User: What is the target?

Model: It is a DUF192 domain-containing protein from Thermodesulfobacteriota, possibly just one domain of it.

User: Here is the target sequence: MVALARSAGGAGGQEVSEHGNPWVRVTVGKVAVQAEAVRTPERLYLGLSYRSELPEGRGMLFFMPAKQMQTFCMRGMRFPLDLIWISDGRVAGITPNVPPTFPGNLPSPASVTHVLEVPGGFAHQYGIKAGDRVRWQ

And here is the starting minibinder: MDKEIKFEINGKILVVRLKDGKVYIELSDKDGSSKRMFVLSFSNVSLEEFEKIAERTKELLEKNL

A model of the two together, with the target as the first chain:
């Protein structure tokens, strides 16, 4: 799962995804995810909405404007997600395997600065849990 | 003080609001059936920044809906 192309050129350039988002490599515990980074209001709003898939090993790292309780939703989603809530370089909690049709709000379990969205089931598959270290580059 | 900009995009209504320096973004179907607002609280957003955010949001949705 962790295998992004390991070539020296794959992560070294400041390339953007086909959707216009910069890449970041996120490590959660011992698992690496090739994530798109989103920071601006419009990119945070759009997220992964309307995409047909999120391939294994891929994700999106949300850089929230402030450390606070955050509320996410599945509007416009077409596949299930794990929401990995991040504060102080660690997993603060996980909202696992949220179906794309979930109609409600998804509150964070604590004040957080970042959210990593990955394919639903990721955390269970790799044993990711609260307290695991998170870093990105 | 409060501002609101609306766009129609592919049969959906995008509403972007500025209230108390914060930006709120909502997309709904024209019949109102999917009005779920994704709330992003950005502090100290000027009117100029708000207008840019609204236009960029419109452009992104036009490409992605």

Where does it sit?

Model: Its third and fourth strands and its helix lie against the target's helical stretch from P41 to L46, with nearby target loops supplying Y50, P65 and R75. All structures and binding effects here are computed, not measured, and may be mistaken.

User: Determine whether the binder mutant L27I, S41N, L65D is predicted to retain, exceed or fall short of the starting binding.

Model: It falls far short. Originally, binder L27 grazes target Y45 and Y50, S41 grazes target P65 and Q68, and L65 rests on target Y50. The mutant has no reliable placement. A charge replacing leucine beside an aromatic ring may be costly, but no change is isolated.

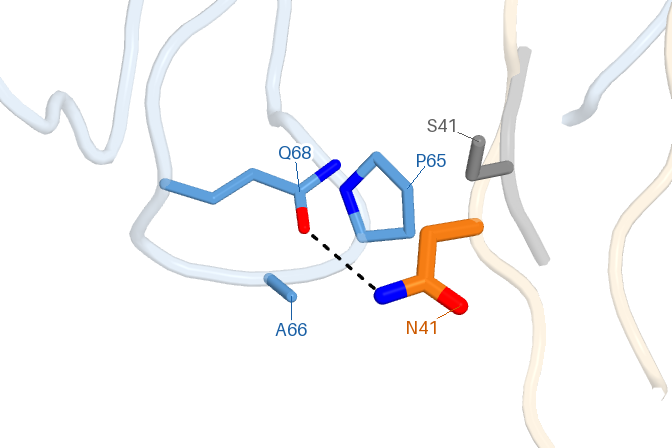
S41N near target P65, A66 and Q68, with the old side chain gray, the new one orange and target residues blue. Dashes in these pictures mark polar contacts in a single prediction; the text counts only contacts that most of the models share.

User: Do N10K and N64Y do anything to predicted binding?

Model: Yes, they strengthen it. Binder loop position 10 has no steady target contact either way. On the helix, N64 touches only target L46, whereas Y64 also lies against target H19 and Y50 and hydrogen-bonds to H19. A large ring with a polar tip plausibly suits this mixed surface, though it is not tested alone. Both changes enter the running best.

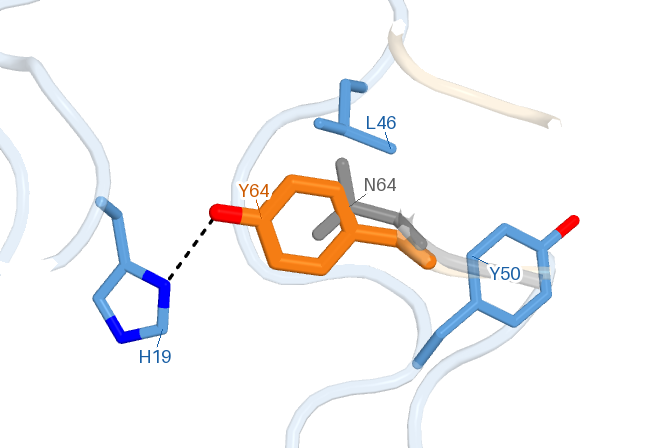
N64Y with target H19, L46 and Y50.

User: What's the predicted effect of I25M on binding?

Model: Negative. On the third strand, I25 contacts target Y45, and methionine reaches target P41 as well. However, the pose shifts and binder R56 loses its salt bridge to target E42. The longer chain may disturb the fit more than it adds.

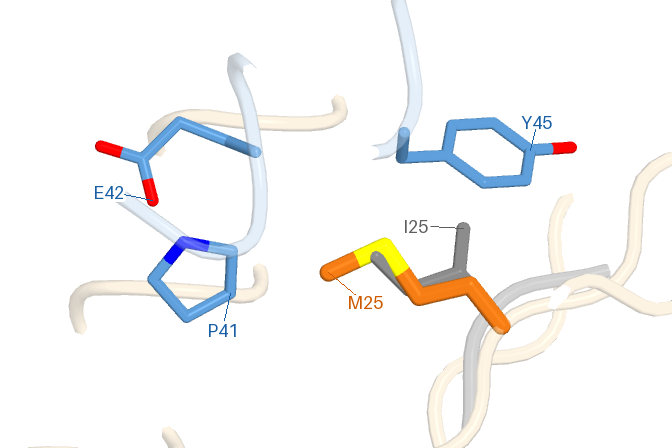
I25M with target P41, E42 and Y45.

User: Is M1D, K12N, L27F expected to bind worse than the running best?

Model: Yes, worse. Binder positions 1 and 12 make no steady target contact before or after. L27 skims target Y45 and Y50, while F27 meets target R75 instead. Binder R36 gains contact with target Y45, but T57 loses it and the R56 salt bridge goes. The bulky ring may be unsettling its neighbors.

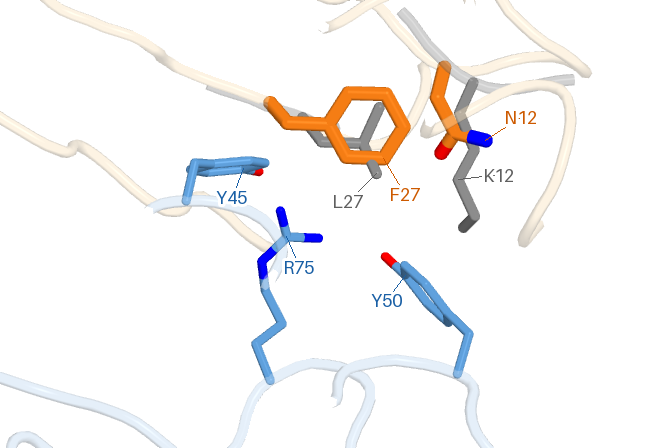
L27F and K12N, with target Y45, Y50 and R75.

User: Does R56M retain, exceed or fall short of the running best's predicted binding?

Model: It falls short. On the binder helix, R56 both lies against target E42 and forms a salt bridge with it. Methionine keeps the contact but has no charge to offer. Since this change stands alone, it suggests that the charge pairing matters.

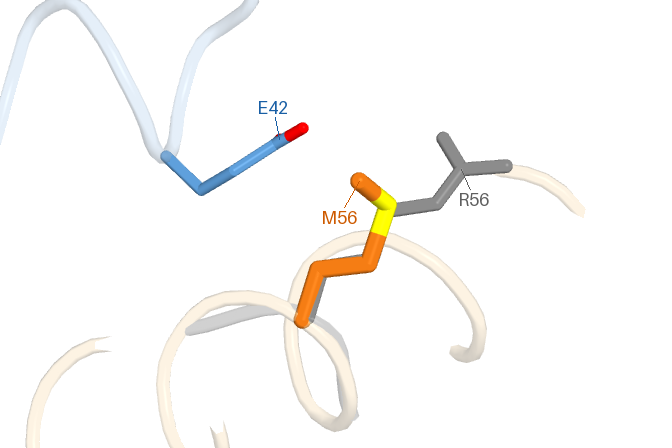
R56M with target E42.

User: Does R56K, L61D, L65K alter predicted binding at all?

Model: Yes, it weakens it greatly. In the running best, R56 pairs with target E42, while L61 and L65 cover target Y45 and Y50. The mutant finds no dependable pose. Lysine keeps the charge at 56, so swapping two nonpolar contacts for charged groups is the likelier problem.

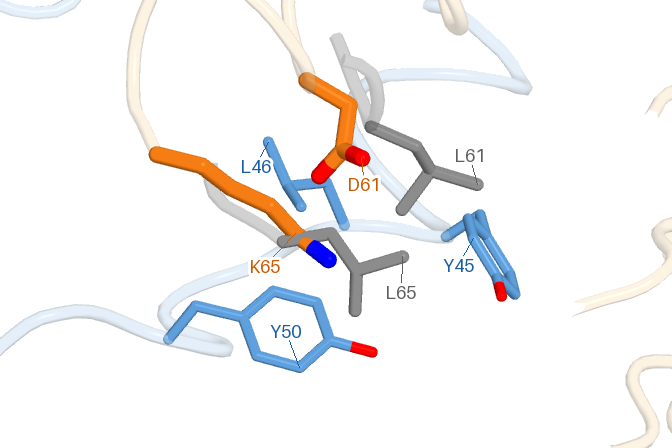
L61D and L65K near target Y45, L46 and Y50, with the mutant laid onto the earlier design's pose.

User: What's the predicted effect of R56M, L60T, L61F?

Model: Negative, strongly so. These helix positions normally hold target E42 through R56, target E42, R43 and L46 through L60, and target Y45 through L61. The mutant cannot be placed with confidence. R56M is already unfavorable alone, and a small polar threonine beside a bulky phenylalanine may further spoil the helix face.

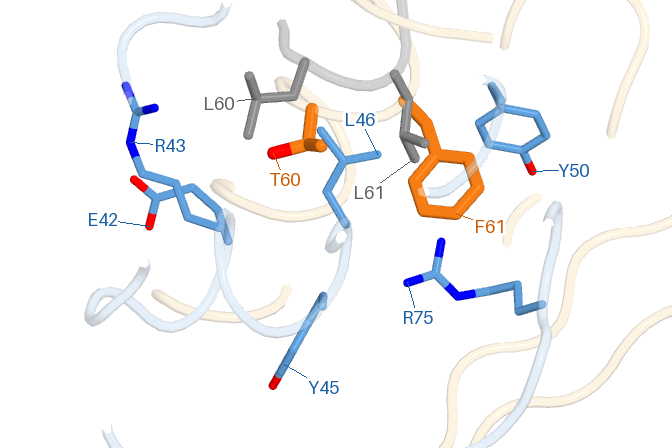
L60T and L61F with target E42, R43, Y45, L46 and Y50.

User: Is S41Q, L60Y, L61A predicted to bind worse than the running best?

Model: Yes, far worse. Y60 keeps the leucine's contacts and adds hydrogen bonds to target N21 and the H19 backbone. But A61 only brushes target Y45, and Q41 remains marginal near target P65. The pose shifts, bringing some new strand contacts but costing the R56 salt bridge and binder Y64's hydrogen bond to target H19 and contact with L46. The new bonds apparently cannot offset these losses.

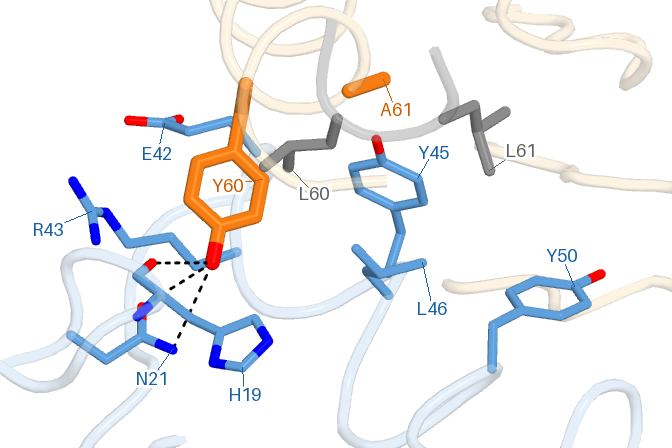
L60Y and L61A with target H19, N21, E42, R43, Y45, L46 and Y50.

User: Determine whether L40F, Y64E is expected to retain, exceed or fall short of the running best's binding.

Model: It falls short. On the fourth strand, F40 keeps target L44 but trades P41 for Y45. E64 still hydrogen-bonds to target H19 and touches L46, yet loses the ring's packing against H19 and Y50. The R56 salt bridge and binder T57's contact with target Y45 also go. Losing the ring may matter, but the changes are not separated.

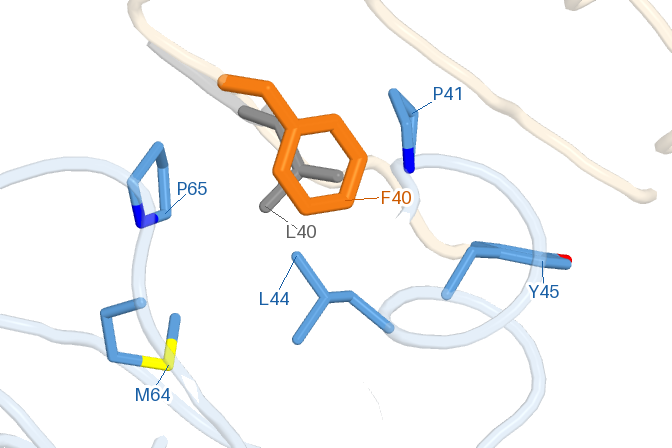
L40F with target P41, L44, Y45, M64 and P65.

User: Does R36H, R56Y, L65I do anything to modelled binding?

Model: Yes, it weakens it. Binder R36 contacts target C73 and R75 and hydrogen-bonds to N105 and the P103 backbone, while the shorter histidine keeps only R75. Y56 touches target E42 without a salt bridge, and I65 stays on target Y50. Binder S41 gains a hydrogen bond to target Q68, but the polar losses plausibly outweigh it.

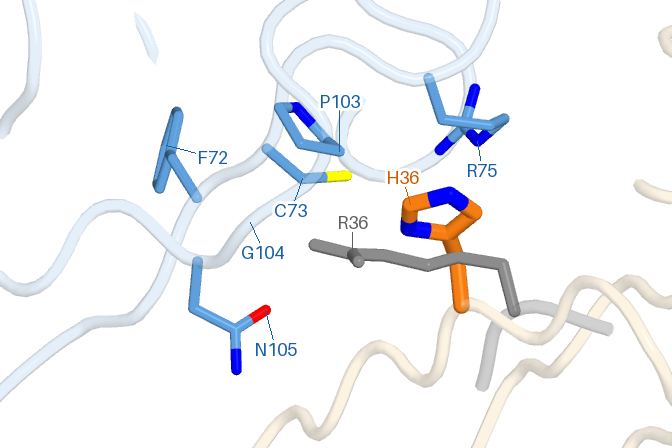
R36H with target F72, C73, R75, P103, G104 and N105.

User: What's the predicted effect of L27I, I53L, L61F?

Model: Negative, by a wide margin. I27 gains a backbone hydrogen bond to target Y45, L53 adds target E42 to P41, and F61 spreads from target Y45 to L46 and Y50. The pose shifts, and binder T57 moves from target Y45 to E42. The richer contacts do not explain the result, though the shift could reflect crowding.

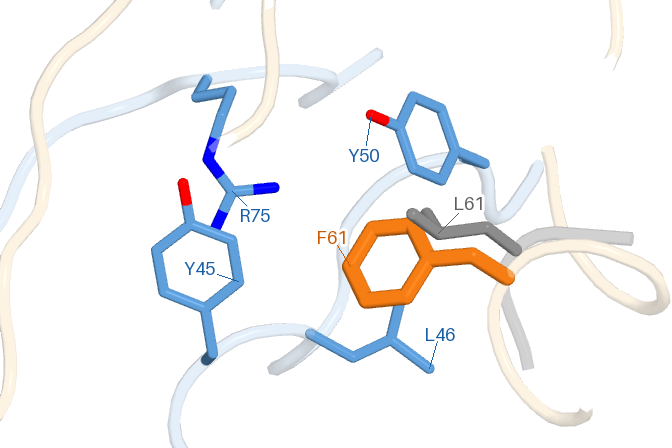
L61F with target Y45, L46, Y50 and R75.

User: Is I25T, R36K, R56L a worse predicted binder than the running best?

Model: Yes, much worse. T25 only skims target Y45 and Y50, where isoleucine sits firmly on Y45. K36 holds none of the arginine's contacts. L56 touches target E42, R43 and L46 but cannot form a salt bridge. The binder adopts a different pose, perhaps because several anchors weaken together.

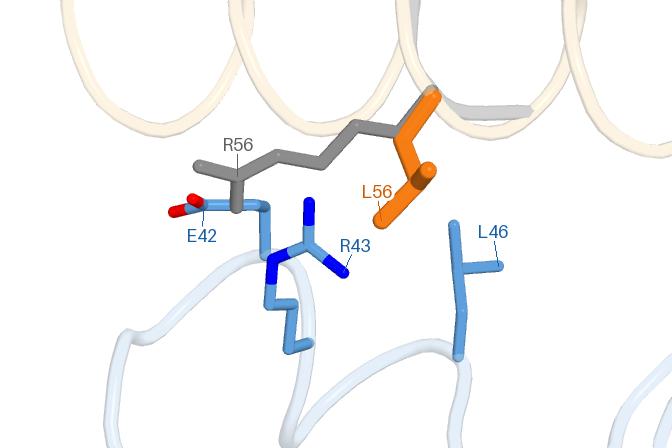
R56L with target E42, R43 and L46, with the old binder laid onto the new pose.

User: Does S41T, Y64F, L65P retain, exceed or fall short of the running best's predicted binding?

Model: It falls far short. T41 stays marginal near target P65 and Q68. F64 keeps target L46 and Y50 but, lacking the hydroxyl, loses H19. Binder P65 still touches target Y50, while T57 loses target Y45. The missing hydrogen bond could contribute, as could proline distorting the end of the helix.

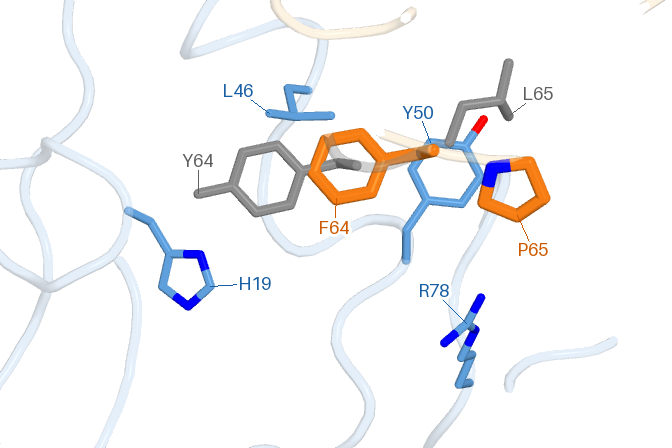
Y64F and L65P with target H19, L46, Y50 and R78.

User: Does F42L do anything to predicted binding?

Model: Yes, it strengthens it. In the loop after the fourth strand, F42 touches target P41 and P65, while leucine touches only P65. The contacts alone do not explain the gain, though a smaller nonpolar side chain may fit more easily here. F42L joins the running best.

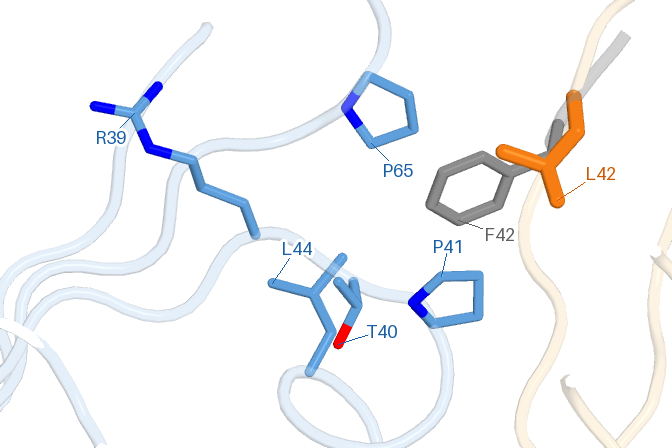
F42L with target R39, T40, P41, L44 and P65.

User: What's the expected effect of L65M on binding?

Model: Neutral. Both side chains rest on target Y50, consistent with their similar nonpolar character. Binder S41 gains a hydrogen bond to target Q68, while binder Y64 loses its packing against target H19. The running best keeps L65.

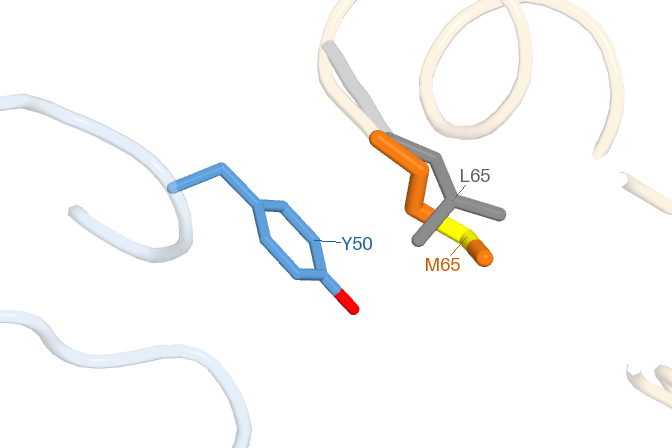
L65M with target Y50.

User: Is F38Y, L42M predicted to bind worse than the running best?

Model: Yes, worse. On the fourth strand, F38 contacts target L44 and Y45, but tyrosine keeps only Y45. M42 adds target P41 to P65. A hydroxyl may be unwelcome in the nonpolar patch around 38, or the longer chain may fit less well at 42.

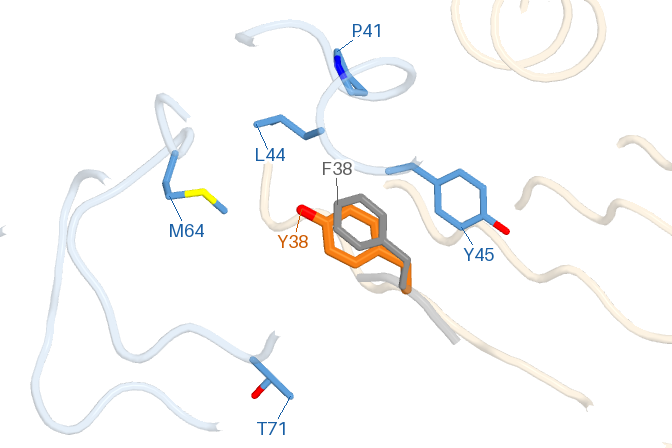
F38Y with target P41, L44, Y45, M64 and T71.

User: Determine whether R36H, F38M, L40F retains, exceeds or falls short of the running best's predicted binding.

Model: It exceeds it. H36 keeps target R75, gives up C73 and P103, and gains a backbone hydrogen bond to Y45. M38 keeps target Y45 and trades L44 for F72, while F40 adds Y45 to target P41, L44 and P65. Binder L27 and S41 gain hydrogen bonds to target Y45 and Q68, though T57 and L61 leave Y45.

R36H and L40F each appear earlier in weaker mutants, so context seems to matter. Flexible methionine may make room for the ring at 40, but no single change can be credited. All three are carried forward.

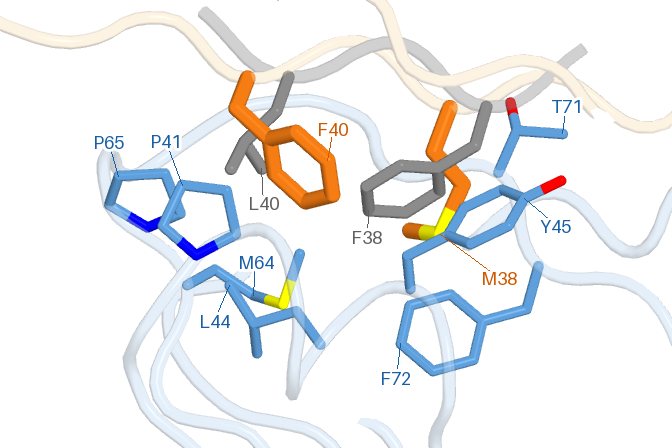
L40F and F38M with target P41, L44, Y45, M64, P65, T71 and F72.

User: Does I25R affect predicted binding at all?

Model: Yes, it weakens it greatly. I25 now lies against target P41 and Y45. Arginine keeps Y45 and hydrogen-bonds to the P41 backbone, but binder H36 loses its backbone bond to Y45 and F40 leaves P41, despite a few new contacts elsewhere. A long, charged side chain probably suits this nonpolar spot poorly.

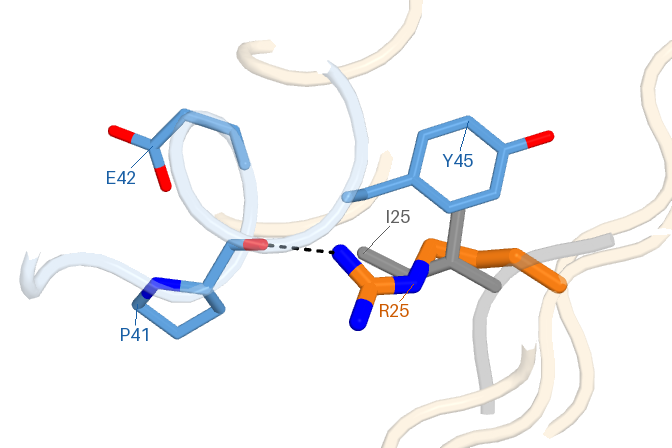
I25R with target P41, E42 and Y45.

User: Which design is best overall?

Model: The one carrying N10K, R36H, F38M, L40F, F42L and N64Y. It is predicted to bind far better than the start, with a confidently modelled interface.

Its sequence is: MDKEIKFEIKGKILVVRLKDGKVYIELSDKDGSSKHMMVFSLSNVSLEEFEKIAERTKELLEKYL

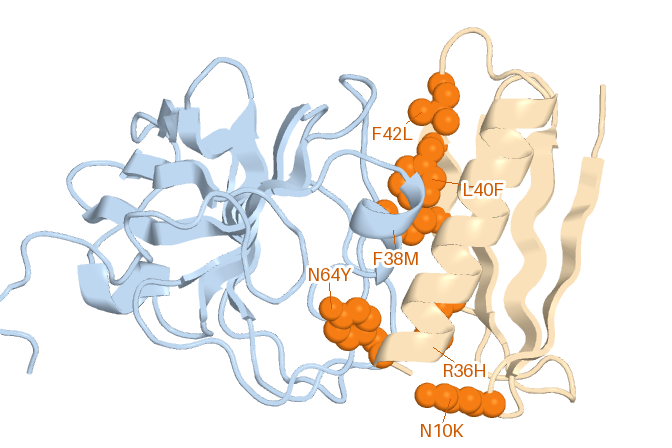
The whole final complex, with the target pale blue, the binder pale orange and side chains that differ from the start as orange spheres.

User: What does this target want from a binder?

Model: The predictions favor a well-fitted nonpolar surface around target P41, L44, Y45 and P65. Binder I25, M38, F40, L42 and I53 supply it, with leucine preferred over phenylalanine at 42. The backbones of binder L27 and H36 add hydrogen bonds to target Y45, and S41 adds one to target Q68.

Along the helix, they favor arginine at 56 beside target E42, although the final model shows contact there without a definite salt bridge. L60 covers target E42, R43 and L46, and tyrosine at 64 bonds to target H19 while covering L46 and Y50. Leucine or methionine serves at 65.

They disfavor methionine or arginine at 25 and removing the charge at 56. Every mutant altering L27, L60 or L61, or putting a charge or proline at 65, also fares worse, though always with other changes. Extra contacts are no guarantee of better predicted binding, especially when they shift the pose or displace existing ones.